The target is a gamma-glutamylcyclotransferase from Bacteroidota. Its site combines helix and loop residues, offering the binder exposed hydrophobic side chains alongside polar and acidic ones.

Target sequence: MTEEEKELLQTYKPEKSLIIYGSLAPNKPNHAVVEHIKGEWKKGIVRGKLENVGWGAALGYLGFKHCRKKDQQKISMFALISDELVSNWQMLDEFEGDEYRRILAKYELDTGEIGVGYIYAINEEKA

Starting binder, an 84-residue minibinder: VVLSKEAKAKLEELMKIAEEAVEKYDSQEDLRNAHESLRRQIFEFFKNKGPEAREERKAFRKELLDEFIDLVIEKQRRLKEEQQ

Predicted complex (target, then binder):
Amino acid sequence: MTEEEKELLQTYKPEKSLIIYGSLAPNKPNHAVVEHIKGEWKKGIVRGKLENVGWGAALGYLGFKHCRKKDQQKISMFALISDELVSNWQMLDEFEGDEYRRILAKYELDTGEIGVGYIYAINEEKA
Amino acid sequence: VVLSKEAKAKLEELMKIAEEAVEKYDSQEDLRNAHESLRRQIFEFFKNKGPEAREERKAFRKELLDEFIDLVIEKQRRLKEEQQ
């Protein structure tokens, strides 16, 4: 674990923030999976890139990946901020599957507030 | 991993739904929505099974969803050939 990651964990409590850019979002097909989690839903962006996932490329699935600053895109997302996430990470990992890996990411809310949370990104080890 | 009798029956049911969806839908968006629906149905079937069913769920999920992807790829190949 890097010193930067240690500082982020101490400052932001990312285990209480889920960054959602796909089908779990409000008004998306699988939102019901997270509806029971009490919390706040806030809009914002995460910086990175969306790439075709190999396993799901035939279906047009895109997955998040960190990249160099010059290659970053602003990706619209919802942050689910909730104390209940700590008891739900295992369920979320099982729903998303080995096709994704849960990693840390910094986000910016529409209010300008900066946060750190977890995002389900491309699991490149699955290729 | 050996699927229980109940899980085998459910897999057969969902496999038929997967085959019907691939037959019915041509667009990538519709096929992606069908894939998402299958993921949700797996989740619903296993959500009350407890931790001892974790490996069964993983095997079930792999068998169903890998087959759906294979069917989609084959359909896309056929459609491309029909345009030639």
């Amino acid at each position: 674990m890097t010193e930067e990651e240690k500082e982020l964990l101490q400052t932001y409590k990312p285990e209480k923030s889920l960054i959602i850019y796909g089908s779990l979002a409000p008004n998306k097909p699988n939102h019901a999976v997270v509806e029971h989690i009490k919390g706040e839903w806030k809009k914002g962006i995460v910086r990175g890139k969306l790439e075709n996932v190999g396993w799901g490329a035939a279906l047009g699935y895109l997955g998040f990946k960190h990249c160099r600053k010059k290659d970053q895109q602003k990706i619209s997302m919802f942050a689910l901020i909730s104390d209940e996430l700590v008891s739900n990470w295992q369920m979320l990992d099982e729903f998303e599957g080995d096709e994704y890996r849960r990693i840390l990411a910094k986000y910016e809310l529409d209010t300008g507030e900066i946060g750190v949370g977890y995002i389900y990104a491309i699991n490149e080890e699955k290729a | 991993v050996v699927l229980s009798k109940e899980a085998k029956a459910k897999l057969e049911e969902l496999m038929k739904i997967a085959e019907e969806a691939v037959e019915k839908y041509d667009s990538q968006e519709d096929l992606r929505n069908a894939h998402e629906s299958l993921r949700r149905q797996i989740f619903e079937f296993f959500k009350n099974k407890g931790p001892e069913a974790r490996e069964e769920r993983k095997a079930f999920r792999k068998e169903l969803l890998d087959e759906f992807i294979d069917l989609v790829i084959e359909k896309q190949r056929r459609l491309k050939e029909e345009q030639q």

The binder meets the site with its second and third helices. All structures and binding effects here are computed, not measured. Every swap is in the binder, and each round is compared with the parent sequence, the best design up to that point.

We begin with H35->W/E36->L/R54->N. H35 lies against target L59 and Y61, hydrogen-bonding to the latter; E36 hydrogen-bonds to target S23, N30 and Y61; and R54 forms a salt bridge with target E94. The variant ranks far lower, and its placement on the target is too uncertain to read. Stripping out so much polar pairing is a plausible cause, though no single swap can be blamed.

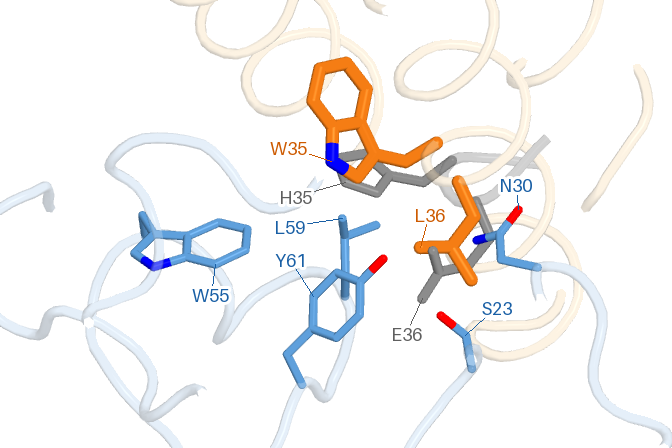
E36->L and H35->W beside target S23, N30, W55, L59 and Y61, with old side chains gray, new ones orange and target residues blue. In every panel, a dashed line is a polar contact in that particular model; some don't hold up in repeat predictions, and the text doesn't count them.

Next comes K16->R/F43->W/I69->L. K16, in the first helix, makes no lasting contact, F43 rests on target V33, M91 and F95, and I69 meets target L59. Predicted binding is much tighter, and this becomes the parent sequence. W43 keeps the old partners and adds target A32, while L69 stays on L59 and R16 remains uninvolved. The larger ring may fill its hydrophobic patch better, but it is not tested alone.

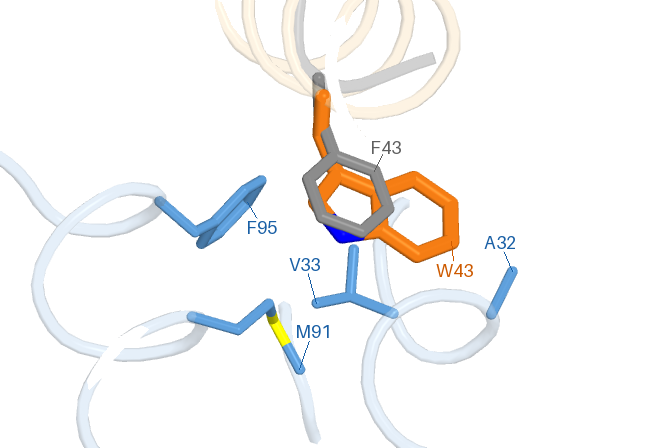
F43->W with target A32, V33, M91 and F95.

E36->G removes a second-helix side chain that hydrogen-bonds to target S23 and N30 and leans on Y61. The design ranks far lower. Glycine only grazes N30 and Y61, and a new backbone hydrogen bond from binder R32 to target Y61 does not compensate. The carboxylate probably anchors these loops, and glycine may also loosen the helix.

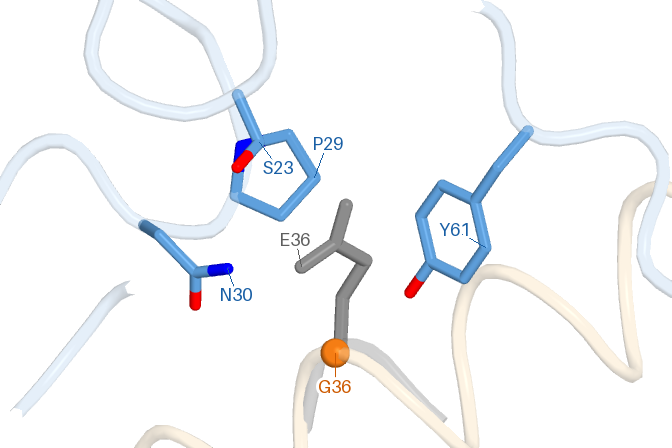
E36->G with target S23, P29, N30 and Y61.

In E29->D/E67->Y/I73->K, neither glutamate has a regular partner on the target, and I73 just brushes target A58. This combination ranks higher and is carried forward. None of the new side chains engages the target consistently, so the contacts leave the gain unexplained.

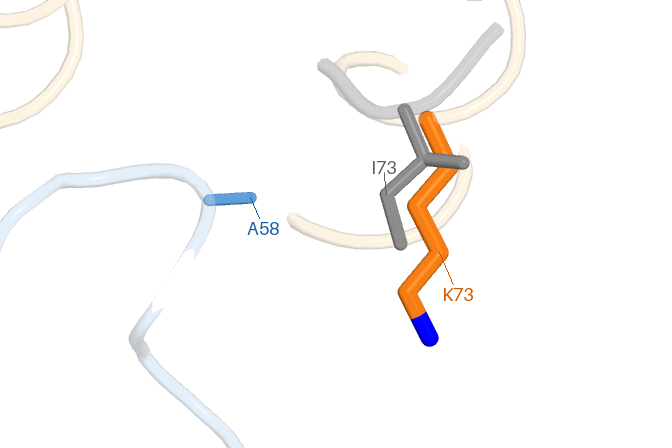
I73->K near target A58.

With H35->V we replace a histidine that now nestles among target W55, L59 and Y61 and hydrogen-bonds to Y61. The result is predicted to bind much more weakly. Valine keeps the same neighbors but cannot make the hydrogen bond, and farther off binder R54 loses its links to target Q90 and E94. Hydrophobic contact alone seems insufficient at 35.

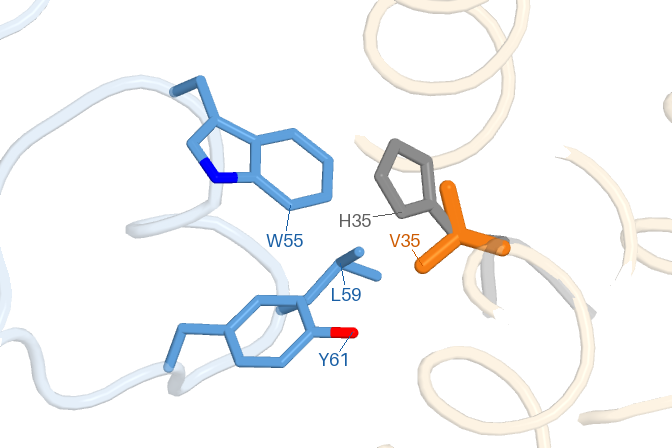
H35->V with target W55, L59 and Y61.

The following round is R32->W/R40->Q/R54->W. R32 hydrogen-bonds to the backbone of target L59 and lies along L59 and Y61, R40 skims target P29, N30 and F95, and R54 bonds to target Q90 and E94. Together the swaps rank far lower. W32 spreads onto target S23 and P29, Q40 makes only light contact, and W54 rests on Q90 and E94. The tryptophans lose the arginines' polar bonds, which extra surface apparently cannot replace.

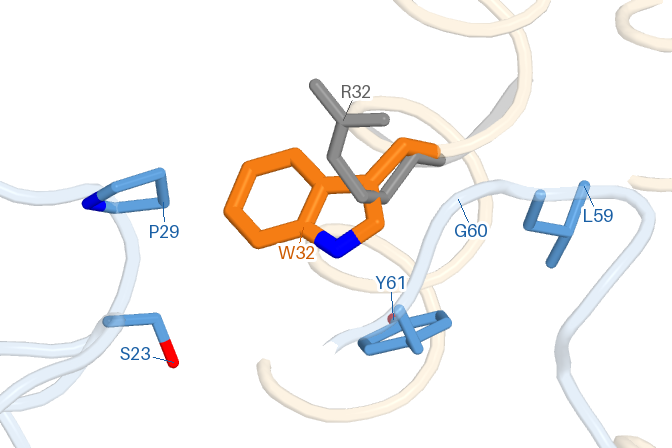
R32->W with target S23, P29, L59, G60 and Y61.

R39->H changes a second-helix arginine that lies across target F95 and pairs with E96. Much weaker binding is predicted. Histidine still meets F95, but the salt bridge is gone, as is binder E36's hydrogen bond to target Y61. A short, mostly neutral ring probably lacks the reach and charge E96 calls for.

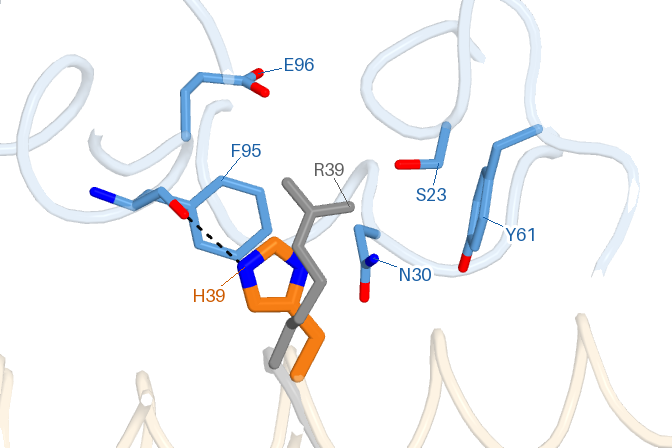
R39->H with target S23, N30, Y61, F95 and E96.

R39->V puts a small hydrophobe in place of that same partner of target F95 and E96. It too ranks far lower. F95 contact survives without the salt bridge, and binder E36 loses hydrogen bonds to target S23, N30 and Y61. One helical turn from E36, the arginine may help hold the glutamate in position.

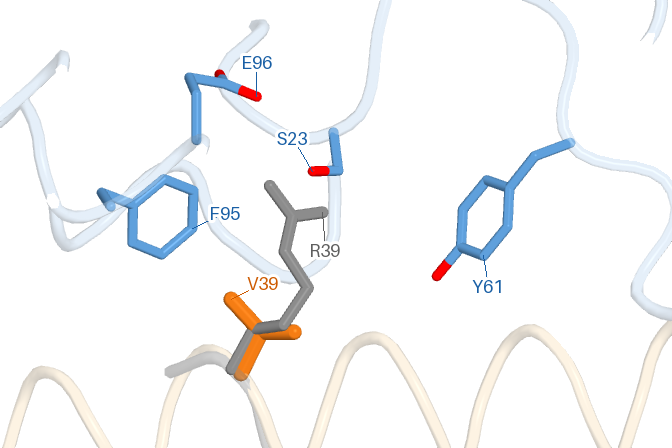
R39->V with target S23, Y61, F95 and E96.

On the third helix, F68->I alters a ring that sits against target L59. The design falls far lower in rank. Isoleucine still touches L59, but binder Q28 and R32 lose their hydrogen bonds to the backbone of target A58 and L59. The phenylalanine may seat this stretch of target where those polar groups can reach it.

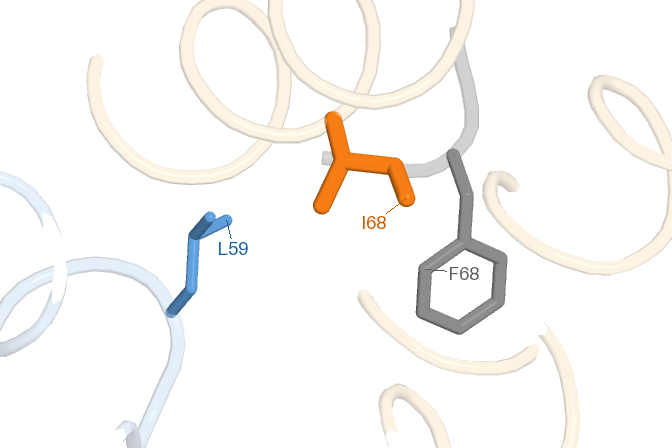
F68->I beside target L59.

Then comes R57->F, at a third-helix arginine that lies against target E94 and hydrogen-bonds to its backbone. The rank is essentially unchanged, and the parent sequence stays. Phenylalanine keeps the contact without the bond. Elsewhere, binder R32 gains a hydrogen bond to the backbone of target G60, while binder K58 loses its salt bridge to target D98, so the changes may offset each other.

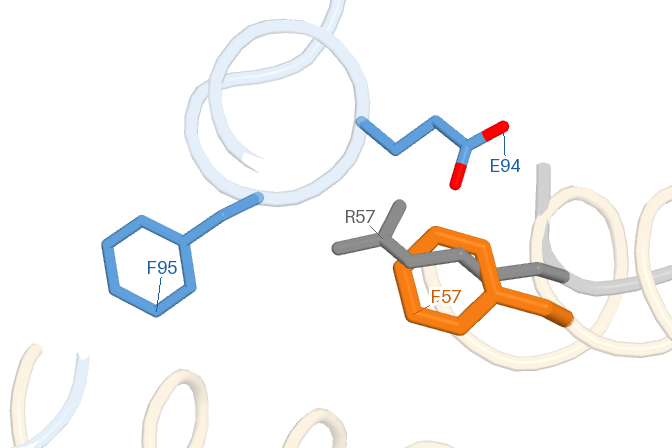
R57->F with target E94 and F95.

R57->H gives up the same arginine and its hold on target E94. This version is predicted to bind more tightly and becomes the parent sequence. Histidine hardly reaches E94; binder L69 picks up target W55, and binder R54 loses its hydrogen bond to target Q90. The gain has no clear explanation in these contacts, but both swaps at 57 suggest the arginine is dispensable.

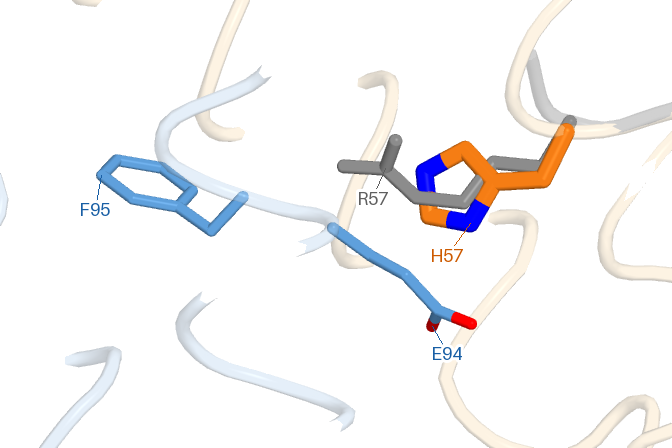
R57->H with target E94 and F95.

R39->F/L65->F/K73->D combines changes at R39, still engaged with target F95 and E96; L65, which has no consistent contact; and K73, now grazing target A58. The variant ranks far lower. F65 reaches target W55 and D73 stays marginal, but F39 disengages and binder E36 loses its bonds to target S23 and N30. This resembles the single swaps at 39, although the other changes may contribute.

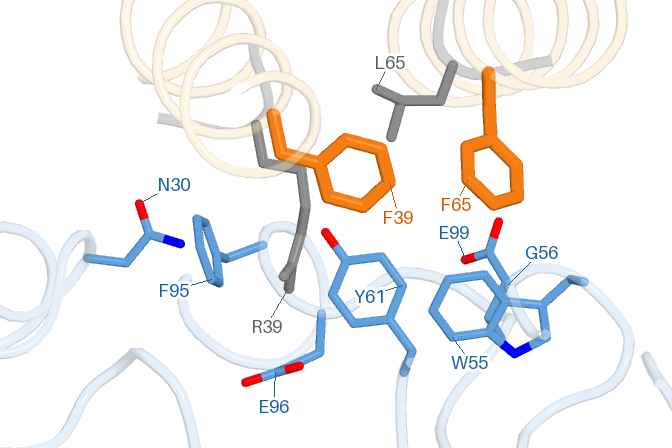
R39->F and L65->F with target N30, W55, Y61, F95, E96 and E99.

In Q28->W/L31->M/R54->D, the original Q28 hydrogen-bonds to the backbone of target A58 and touches L59 and G60. L31 brushes target L59, and R54 meets target Q90 and pairs with E94. The design ranks far lower, with no dependable model of how it docks. Crowding at 28 and an acid facing target E94 are both possible causes.

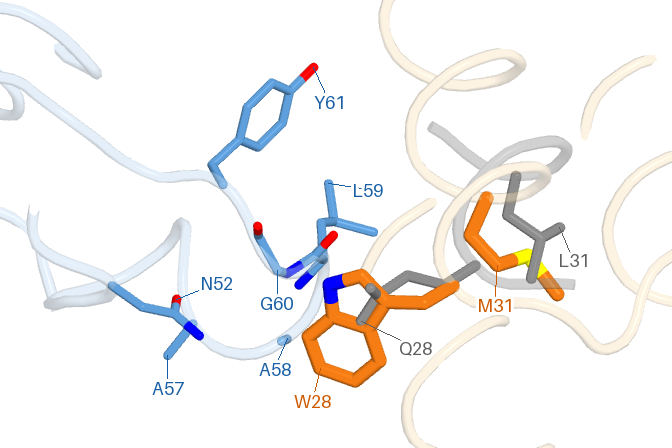
Q28->W and L31->M with target A57, A58, L59, G60 and Y61.

R61->V shortens a third-helix arginine that hydrogen-bonds to the backbone of target F95 and E96 and forms a salt bridge with E99. Predicted binding weakens sharply. Valine makes no lasting contact, and binder K58 also lets go of target D98. This acidic stretch appears to need a long, positively charged hydrogen-bond donor.

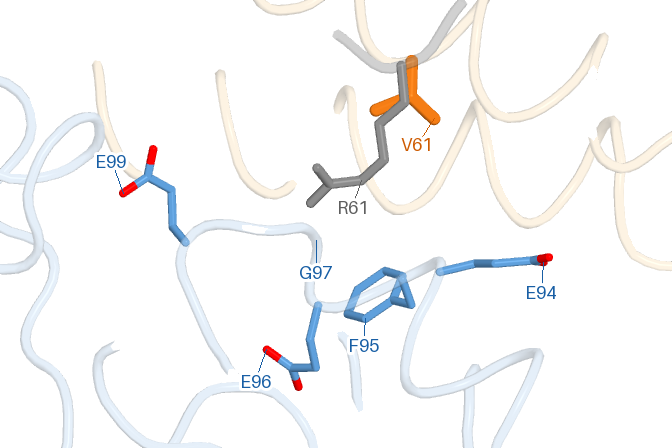
R61->V with target E94, F95, E96, G97 and E99.

N33->D adds a charge on the second helix, where the asparagine only skims target P29. The design ranks about level with the parent sequence, which is retained. Aspartate has no regular partner, consistent with a peripheral position.

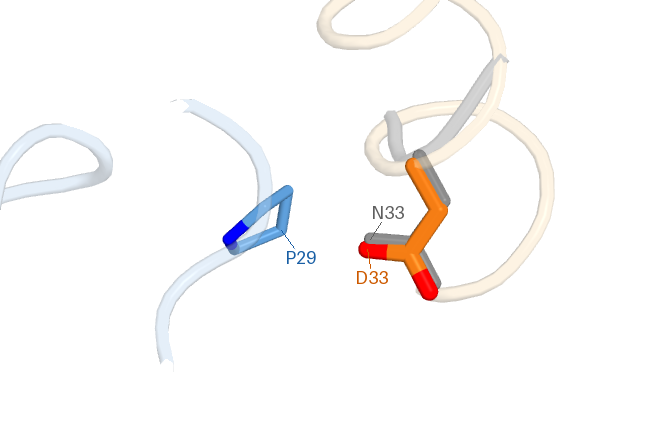
N33->D near target P29.

R54->S/V72->F/Q76->M spans the third helix. R54 contacts target Q90 and E94, V72 sits against target L59, and Q76 hydrogen-bonds to the backbone of target A58. The set is predicted to bind far more weakly. S54 loses contact, F72 remains on L59, and M76 touches A58 without the bond. Binder E36 also loses its bonds to target S23 and N30, suggesting a wider shift that cannot be assigned to one swap.

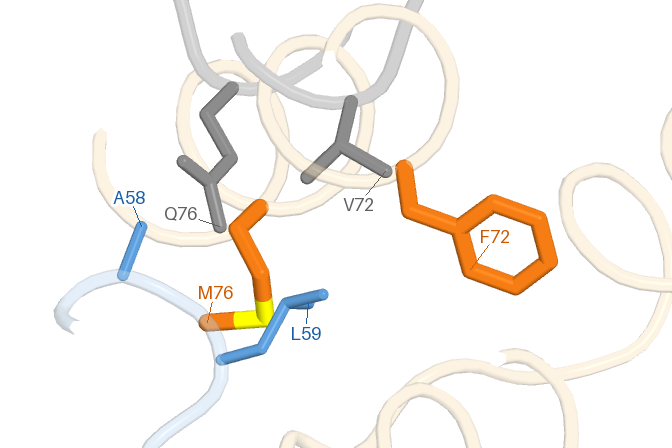
V72->F and Q76->M with target A58 and L59.

R39->H/R40->K/L65->F involves R39, the partner of target F95 and E96; R40, here hydrogen-bonded to target N30 and the P29 backbone; and the unengaged L65. It ranks lower. H39 bonds to the F95 backbone but makes no salt bridge, while K40 and F65 merely graze target P29 and E99, respectively. Binder E36 again parts from target S23 and N30, so a weakened polar network is the likely cost.

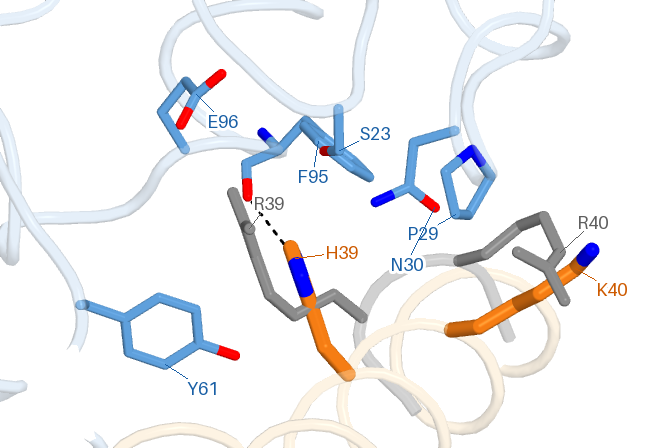
R39->H and R40->K with target S23, P29, N30, Y61, F95 and E96.

The best design overall carries K16->R/F43->W/I69->L, E29->D/E67->Y/I73->K and R57->H. It ranks far higher than the start, and its interface is modelled with confidence.

Final binder: VVLSKEAKAKLEELMRIAEEAVEKYDSQDDLRNAHESLRRQIWEFFKNKGPEAREEHKAFRKELLDYFLDLVKEKQRRLKEEQQ

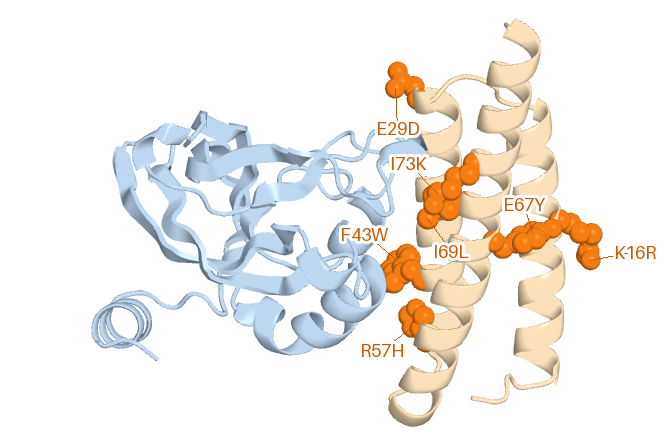
The final complex, with the target pale blue, the binder pale orange and side chains that differ from the start as orange spheres.

The predictions favor a binder that covers two hydrophobic patches and keeps specific polar bonds around them. Target L59 is enclosed by binder F68, L69 and V72, with the aromatic ring preferred to isoleucine at 68. Target V33, M91 and F95 take a large aromatic at binder 43, tryptophan in the best design.

Single swaps give the clearest support to four polar binder residues: H35, a ring that hydrogen-bonds to target Y61; E36, a carboxylate for target S23, N30 and Y61; R39, a long cation for target E96; and R61, another for target E99 and the nearby backbone. Binder Q28, R32 and Q76 bond to the backbone of target A58 and L59, binder R40 to target P29 and N30, and binder R54 and K58 to target E94 and D98. These look worth keeping, though K58 is never swapped and the rest change only in combinations.

Binder positions 33 and 57 leave room for variation, with histidine favored at 57. Elsewhere, the predictions argue against shortening the polar anchors, removing their charges or trading them for hydrophobic bulk, even when the replacement still touches the target.